The target is a MarR family transcriptional regulator from unclassified Methanosarcinaceae.

Target sequence: MTIDWNDNFSEYELHIIYKICLRGRICNRHIEGENLCQGVRSDKIGSVKKALKELERKEIIHSYKTQNRYDYCIPNENYRSAINLLKRYAPTYEWIKNI

Starting minibinder sequence: HLLTVDEVVKYVQNNDGIPDSEVKAILIYLSKMKEKLEKKGKKYIQELSEEEIKEIEKLARKLALKAGLSEEEFKKGMKKAREAIKKLQ

The predicted pose of the binder on its target:
């Protein structure tokens, strides 16, 4: 299926994409779901988890289970598009324009 | 051998000992350096001031120590890098 990069992305979806791109977790490198929730208010963690499922459903990110947790990464073919998505939200992500 | 900007970026991004705020600052710095290299090529290296070289050394030392290089290994590598820079200037 074709990814709609012009769709409306929630602030939680953008947060996830931002952290994955900041740490360069392009598959086969991955980041723990718990790390993606760091610094998030406890009442918003459910929203981050829902956004993780939505991004996986959209095929923007990849998940897999390791022991008792889920890890996430962005497929290589999606990486540049994810960067371009974040650039649309400048100045919020002003530093991304230089990547 | 000499590390490329892209190799340094990967190291910084994968080093869990570097907080996100520092990763962001380092990546911004490296991105600007990469842009200047792409635009100016050798001219960028030729125009480096001593102050700019010292800033690069400070970052390189921090990253080398986190990677387990000894002070002597770092100094040897930095001496070679400075010699290469002087040949271009």
């Amino acid at each position: 299926m074709t990814i709609d990069w012009n769709d409306n992305f929630s602030e939680y979806e953008l947060h996830i994409i931002y952290k994955i791109c900041l740490r360069g977790r392009i598959c086969n490198r991955h980041i723990e779901g718990e790390n993606l929730c760091q610094g998030v208010r406890s009442d918003k963690i459910g929203s981050v988890k829902k956004a993780l499922k939505e991004l996986e459903r959209k095929e923007i990110i990849h998940s897999y289970k390791t022991q008792n947790r889920y890890d996430y990464c962005i497929p290589n073919e999606n990486y540049r598009s994810a960067i371009n998505l974040l650039k649309r939200y400048a100045p919020t992500y002003e530093w991304i324009k230089n990547i | 051998h000499l590390l490329t900007v892209d190799e340094v970026v990967k190291y910084v991004q994968n080093n869990d000992g570097i907080p996100d705020s520092e990763v962001k600052a380092i990546l911004i710095y490296l991105s600007k350096m990469k842009e200047k290299l792409e635009k100016k090529g050798k001219k960028y290296i030729q125009e480096l001031s001593e102050e700019e070289i010292k800033e690069i050394e400070k970052l390189a030392r921090k990253l080398a120590l986190k990677a387990g290089l000894s002070e002597e290994e770092f100094k040897k590598g930095m001496k070679k890098a400075r010699e290469a820079i002087k040949k271009l200037q």

Every structure and binding outcome described here is a computational prediction rather than a measurement.

## Round 1: I18->F/P19->F/I28->K

With I18->F/P19->F/I28->K, computed binding goes down from that of the starting design. Before the swaps, the backbone of binder loop residue I18 hydrogen-bonds to target R23, which the neighboring P19 only grazes, while I28 in helix 2 rests against target W95. The variant cannot be placed reliably on the target. Losing proline may loosen the loop, and lysine may suit the tryptophan surface poorly, but these effects cannot be separated.

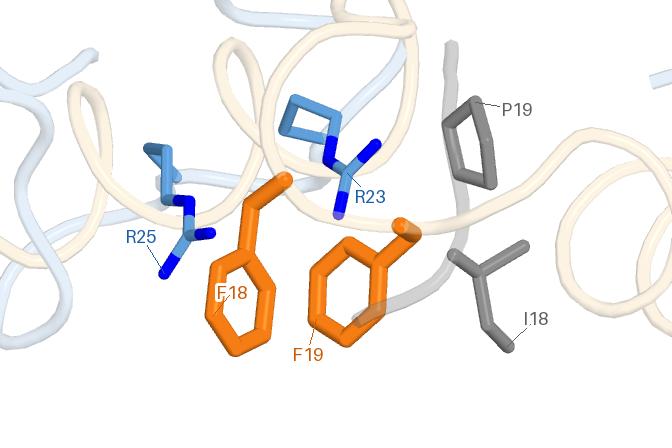
I18->F/P19->F near target R23 and R25, with the variant overlaid on the earlier pose, old side chains in gray, new ones in orange and target residues in blue. These views use one predicted model apiece and draw its polar contacts as dashes; the text follows the consensus of the predictions, so the two can differ.

## Round 2: D20->Q/S31->N/K32->H

The helix 2 swaps D20->Q/S31->N/K32->H are disfavored by the calculation. In the starting binder, D20 forms salt bridges with target K19 and R23 and lies against L22. Binder S31 touches target N98, and K32 has no consistent partner. Neutral glutamine cannot form salt bridges, which may help explain why the variant's position becomes uncertain, although the other swaps could contribute.

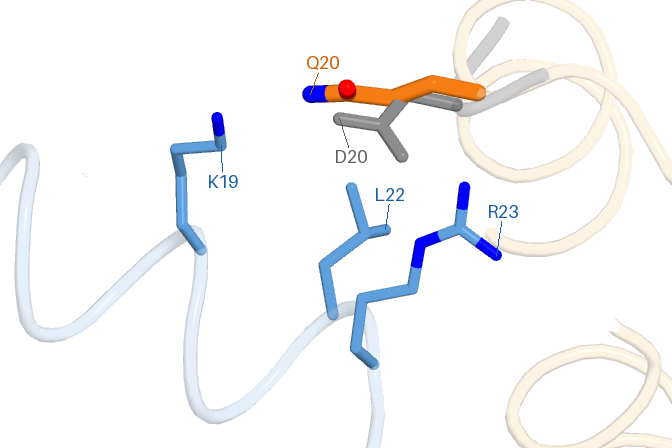
D20->Q with target K19, L22 and R23.

## Round 3: K36->L

Computed binding goes up sharply with K36->L. Neither lysine nor leucine makes a steady target contact from this helix 2 position, and binder S31 loses its packing against target N98, so the contacts do not explain the gain. Leucine might stabilize the binder's own helix or fold. This variant becomes the best design so far.

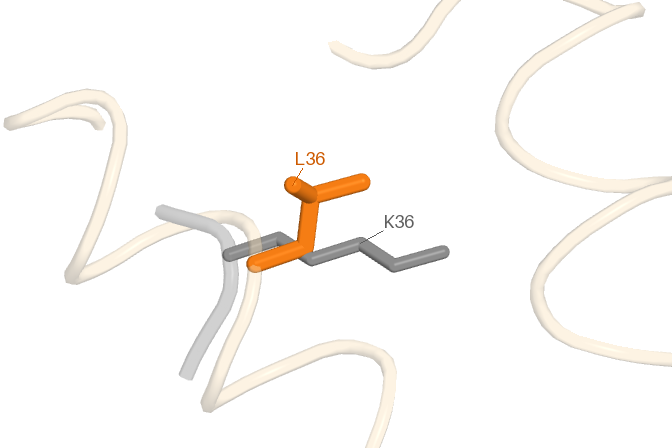
K36->L, with no target residue near enough to be drawn.

## Round 4: Q13->Y

The calculation strongly disfavors Q13->Y. From helix 1 of the binder, glutamine hydrogen-bonds to the target backbone at L22 and lies against R23. With tyrosine, no dependable binding arrangement emerges. A rigid ring is probably too bulky for a site where a slender amide reaches the target's main chain.

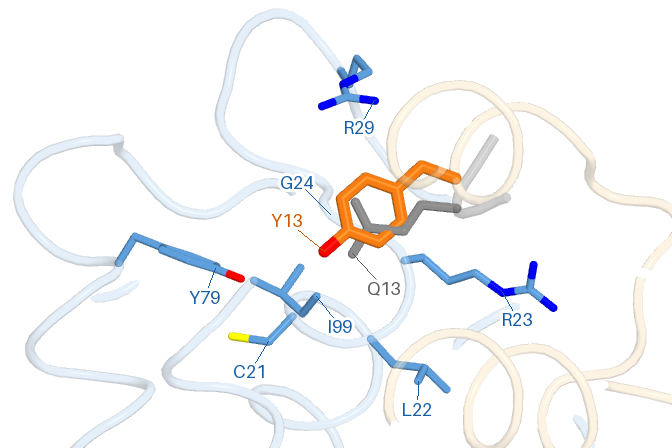
Q13->Y amid target residues including C21, L22, R23 and G24.

## Round 5: D16->V

D16->V leaves computed binding essentially unchanged. The aspartate in the binder's loop forms a salt bridge with target R25, whereas valine only brushes target R23. Elsewhere, binder L27 gains contact with target I99. Either that contact offsets the loss or the bridge contributes little, as is common for charge pairs exposed to water. The swap is not kept.

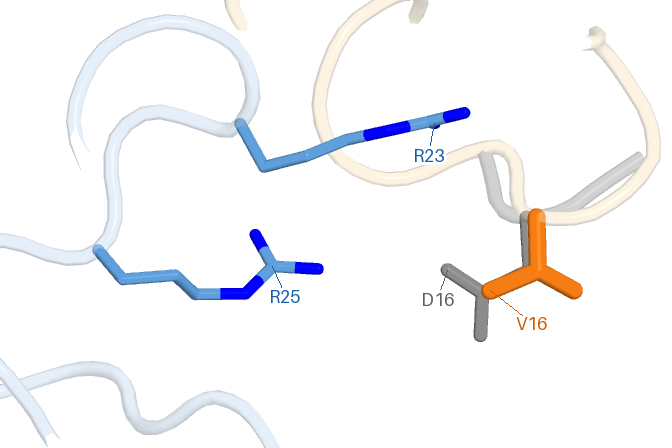
D16->V beside target R23 and R25.

## Round 6: K24->Q

K24->Q is favored by the calculation. Lysine at this position in binder helix 2 lies against target W95. Glutamine preserves that contact and adds a hydrogen bond to target Y18. The likely advantage is that a neutral amide can partner the tyrosine hydroxyl while still covering the tryptophan. The best design so far now carries K24->Q/K36->L.

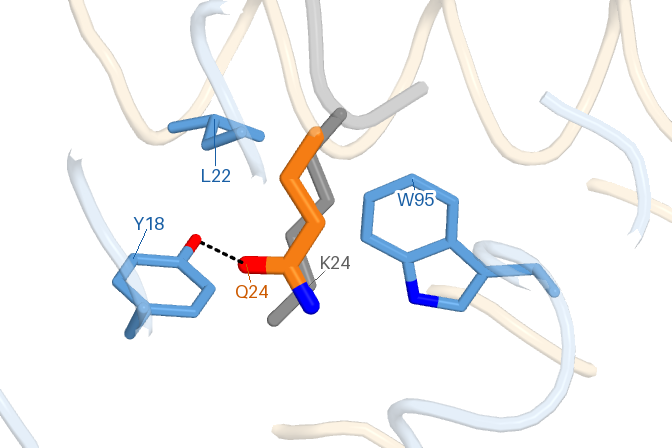
K24->Q with target Y18, L22 and W95.

## Round 7: Q13->Y/N15->R/A67->I

Combining Q13->Y/N15->R/A67->I sends computed binding far down. In the best design so far, Q13 bonds to the backbone of target L22, the backbone of loop residue N15 bonds to target R23, and A67 in helix 3 touches target T92. The variant has no well-defined placement. Tyrosine alone has the same effect in round 4, so it may be sufficient here, and little can be learned about the other swaps.

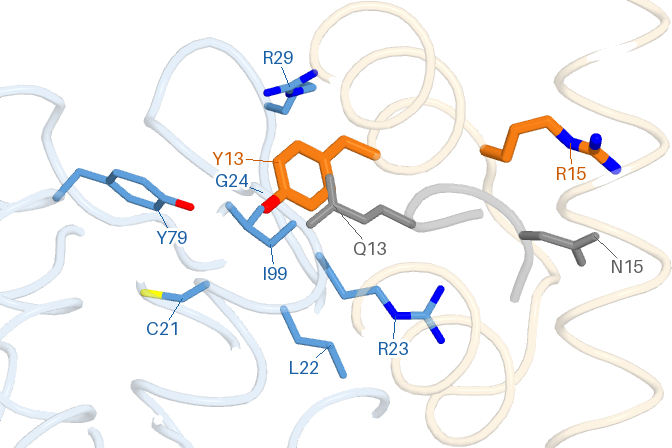
Q13->Y/N15->R near target residues including L22, R23 and R29.

## Round 8: Q13->H/I28->L/E35->M

Q13->H/I28->L/E35->M is heavily disfavored by the calculation. Binder H13 keeps the bond to the backbone of target L22, contacts R23 and G24, and uses its own backbone to bond with target R25 and R29. However, binder N14 and N15 lose their bonds to target R25 and R23, respectively.

In helix 2, L28 still meets target W95, but methionine cannot reproduce the hydrogen bond from E35 to target N98, and binder K34 releases that residue's backbone. The new contacts apparently fail to offset the losses, though no single swap can be blamed.

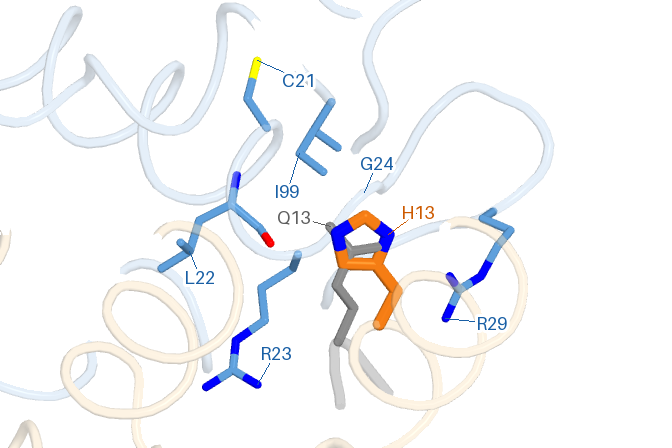
Q13->H with target C21, L22, R23, G24, R29 and I99.

## Round 9: D16->E/L27->I/S31->P

Computed binding goes down with D16->E/L27->I/S31->P. In the binder's loop, E16 hydrogen-bonds to target N35, which D16 only skims. In helix 2, I27 retains leucine's contacts with target W95 and I99 and adds L22. Proline, however, merely rests against target N98, where serine hydrogen-bonds to both N98 and the W95 backbone. Binder K34 and E35 also lose their bonds to target N98, and V9 leaves target I99. Proline lacks a hydroxyl and tends to distort helices, making it a plausible but unproven cause.

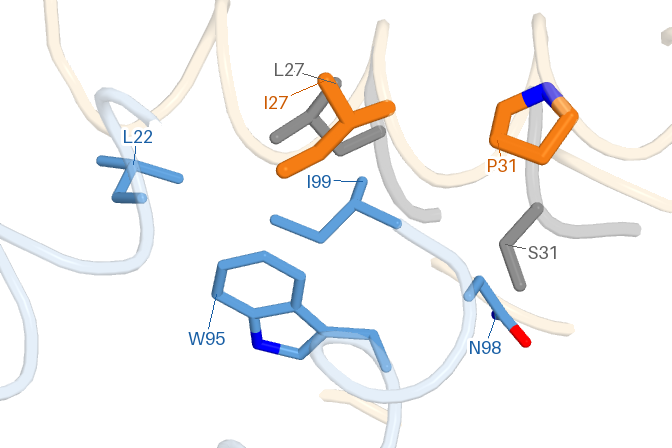
L27->I/S31->P with target L22, W95, N98 and I99.

## Round 10: L27->F/E35->D/L63->Q

With L27->F/E35->D/L63->Q, computed binding goes up by a wide margin. Binder F27 spans target L22, W95 and I99, extending leucine's coverage of this hydrophobic patch to L22. The shorter D35 keeps the hydrogen bond to target N98 and gains a salt bridge with K97. In helix 3, Q63 lightly touches target T92 and W95, where leucine has no steady contact.

Binder S31 engages target N98 more fully, and K34 trades its bond to the N98 backbone for packing. Binder N14 and A67 lose contact with target R25 and T92, respectively. The aromatic ring and the new charge pair may each help, but neither is tested alone. All three swaps enter the best design so far.

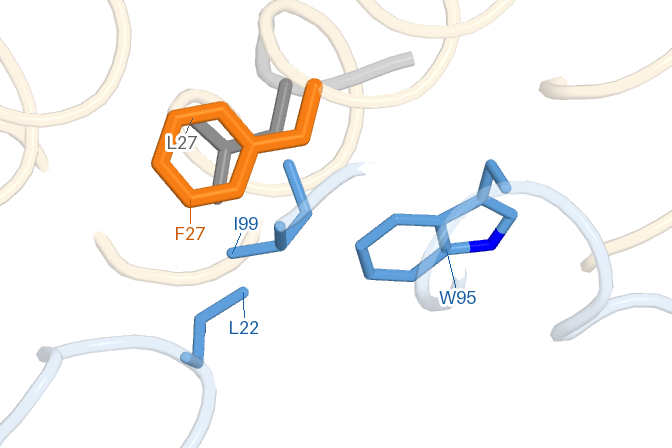
L27->F with target L22, W95 and I99.

## Round 11: K34->S

K34->S brings computed binding down steeply. Both side chains touch target N98 from helix 2, but with serine, binder S31 loses its hydrogen bond to the target W95 backbone and binder D35 loses its bond to N98. The long lysine may help hold its neighbors in position for bonding.

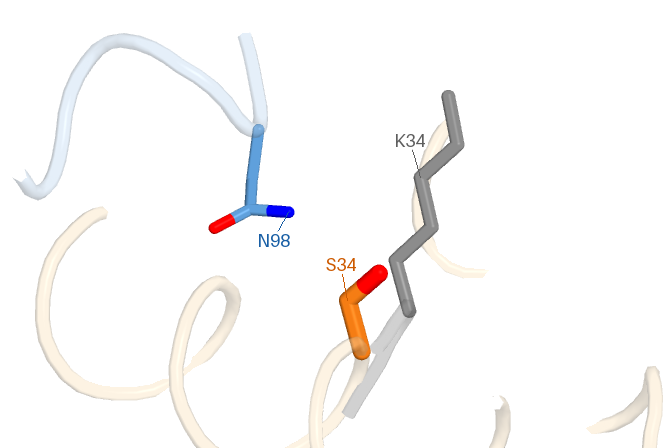
K34->S next to target N98.

## Round 12: Q24->M

The calculation strongly disfavors Q24->M. Methionine maintains the binder's contact with target W95 but gives up the hydrogen bond to Y18. Lysine also lacks that bond and fares worse than glutamine, so the two comparisons suggest that packing alone is not enough at this position.

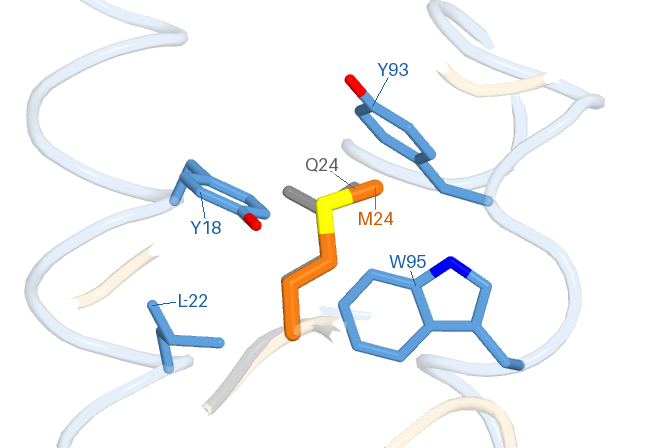
Q24->M among target Y18, L22, Y93 and W95.

## Round 13: K34->Y

A large drop in computed binding follows K34->Y. Tyrosine still meets target N98, yet the salt bridge between binder D35 and target K97 disappears. A small replacement and a bulky one thus both disturb nearby polar contacts, suggesting that lysine's charge or flexible reach matters more than simply touching N98.

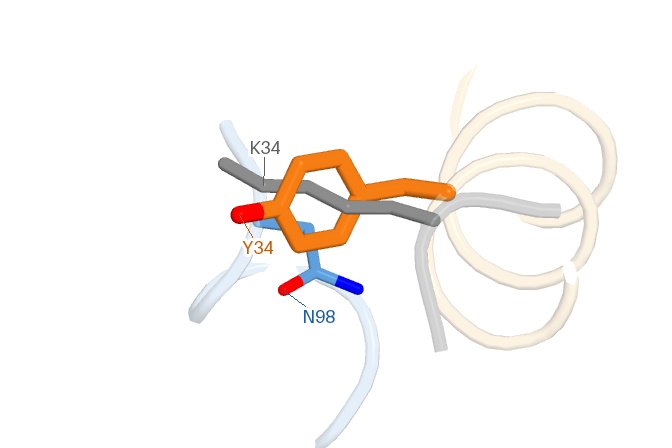
K34->Y next to target N98.

## Round 14: S31->N

S31->N is strongly disfavored by the calculation. Like serine, asparagine in binder helix 2 hydrogen-bonds to target N98 and the W95 backbone. It loses the packing against W95, however, along with the bond from its own backbone to N98. The larger side chain probably keeps the helices from sitting as closely together.

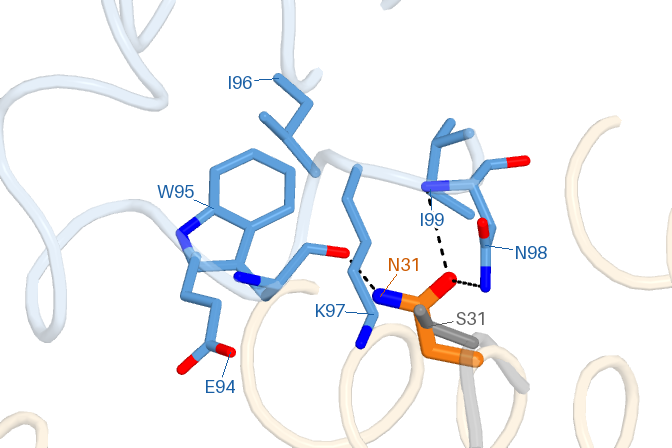
S31->N alongside target residues E94 through I99.

## Round 15: Q13->L

Computed binding goes down sharply with Q13->L. Leucine's side chain cannot replace the hydrogen bond from binder Q13 to the backbone of target L22, and the variant finds no reliable placement. Since leucine is close to glutamine in size, polarity appears to matter here as well as bulk.

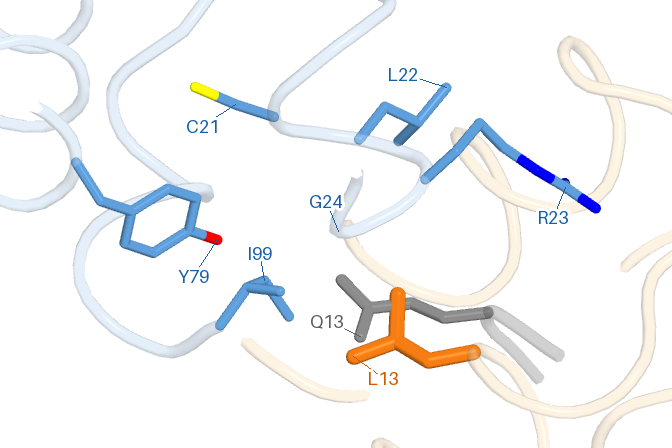
Q13->L with target C21, L22, R23, G24, Y79 and I99.

## Round 16: Q13->R

The calculation heavily disfavors Q13->R. Binder R13 keeps glutamine's contacts, adds hydrogen bonds to target C21 and R23, and touches G24, while binder A67 regains target T92. These contacts do not account for the decline. One possibility is that a positive charge is costly near target R23, R25 and R29.

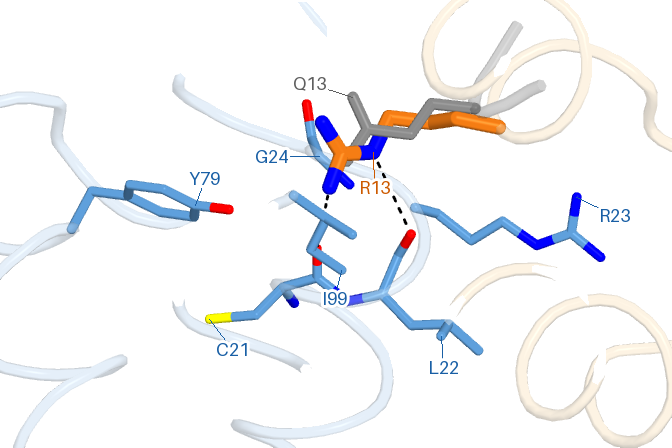
Q13->R with target C21, L22, R23, G24, Y79 and I99.

## The resulting design

The best design overall comes from round 10. It carries K24->Q/L27->F/E35->D/K36->L/L63->Q, has a confidently predicted interface, and far exceeds the starting design in computed binding.

Final sequence: HLLTVDEVVKYVQNNDGIPDSEVQAIFIYLSKMKDLLEKKGKKYIQELSEEEIKEIEKLARKQALKAGLSEEEFKKGMKKAREAIKKLQ

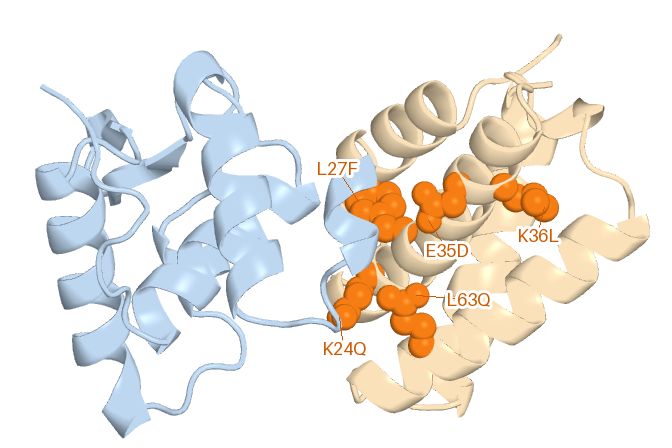
The whole final complex, with the target in pale blue, the binder in pale orange and side chains that differ from the start as orange spheres.

Around target L22 and R23, the predictions favor a binder with glutamine at position 13, bonding to the target backbone, and a loop whose own backbone meets R23. They also support keeping the acidic D20 opposite target K19 and R23, although it is never changed alone. The charge on binder D16 appears dispensable.

Along helix 2, the favored design covers target L22, W95 and I99 with hydrophobic V23, F27 and I28. Polar binder residues surround this patch: the Q24 amide for target Y18, the small S31 for W95 and N98, the long K34 beside N98, and the acidic D35 for K97 and N98. Leucine is preferred to lysine at binder position 36, despite making no steady target contact.

The predictions argue against aromatic, aliphatic or positively charged replacements for binder Q13, losing the amide at 24, enlarging S31, or replacing K34 with serine or tyrosine. Proline at 31 is also suspect. Added contacts alone do not ensure better computed binding, so each swap should be judged together with its effects on neighboring residues.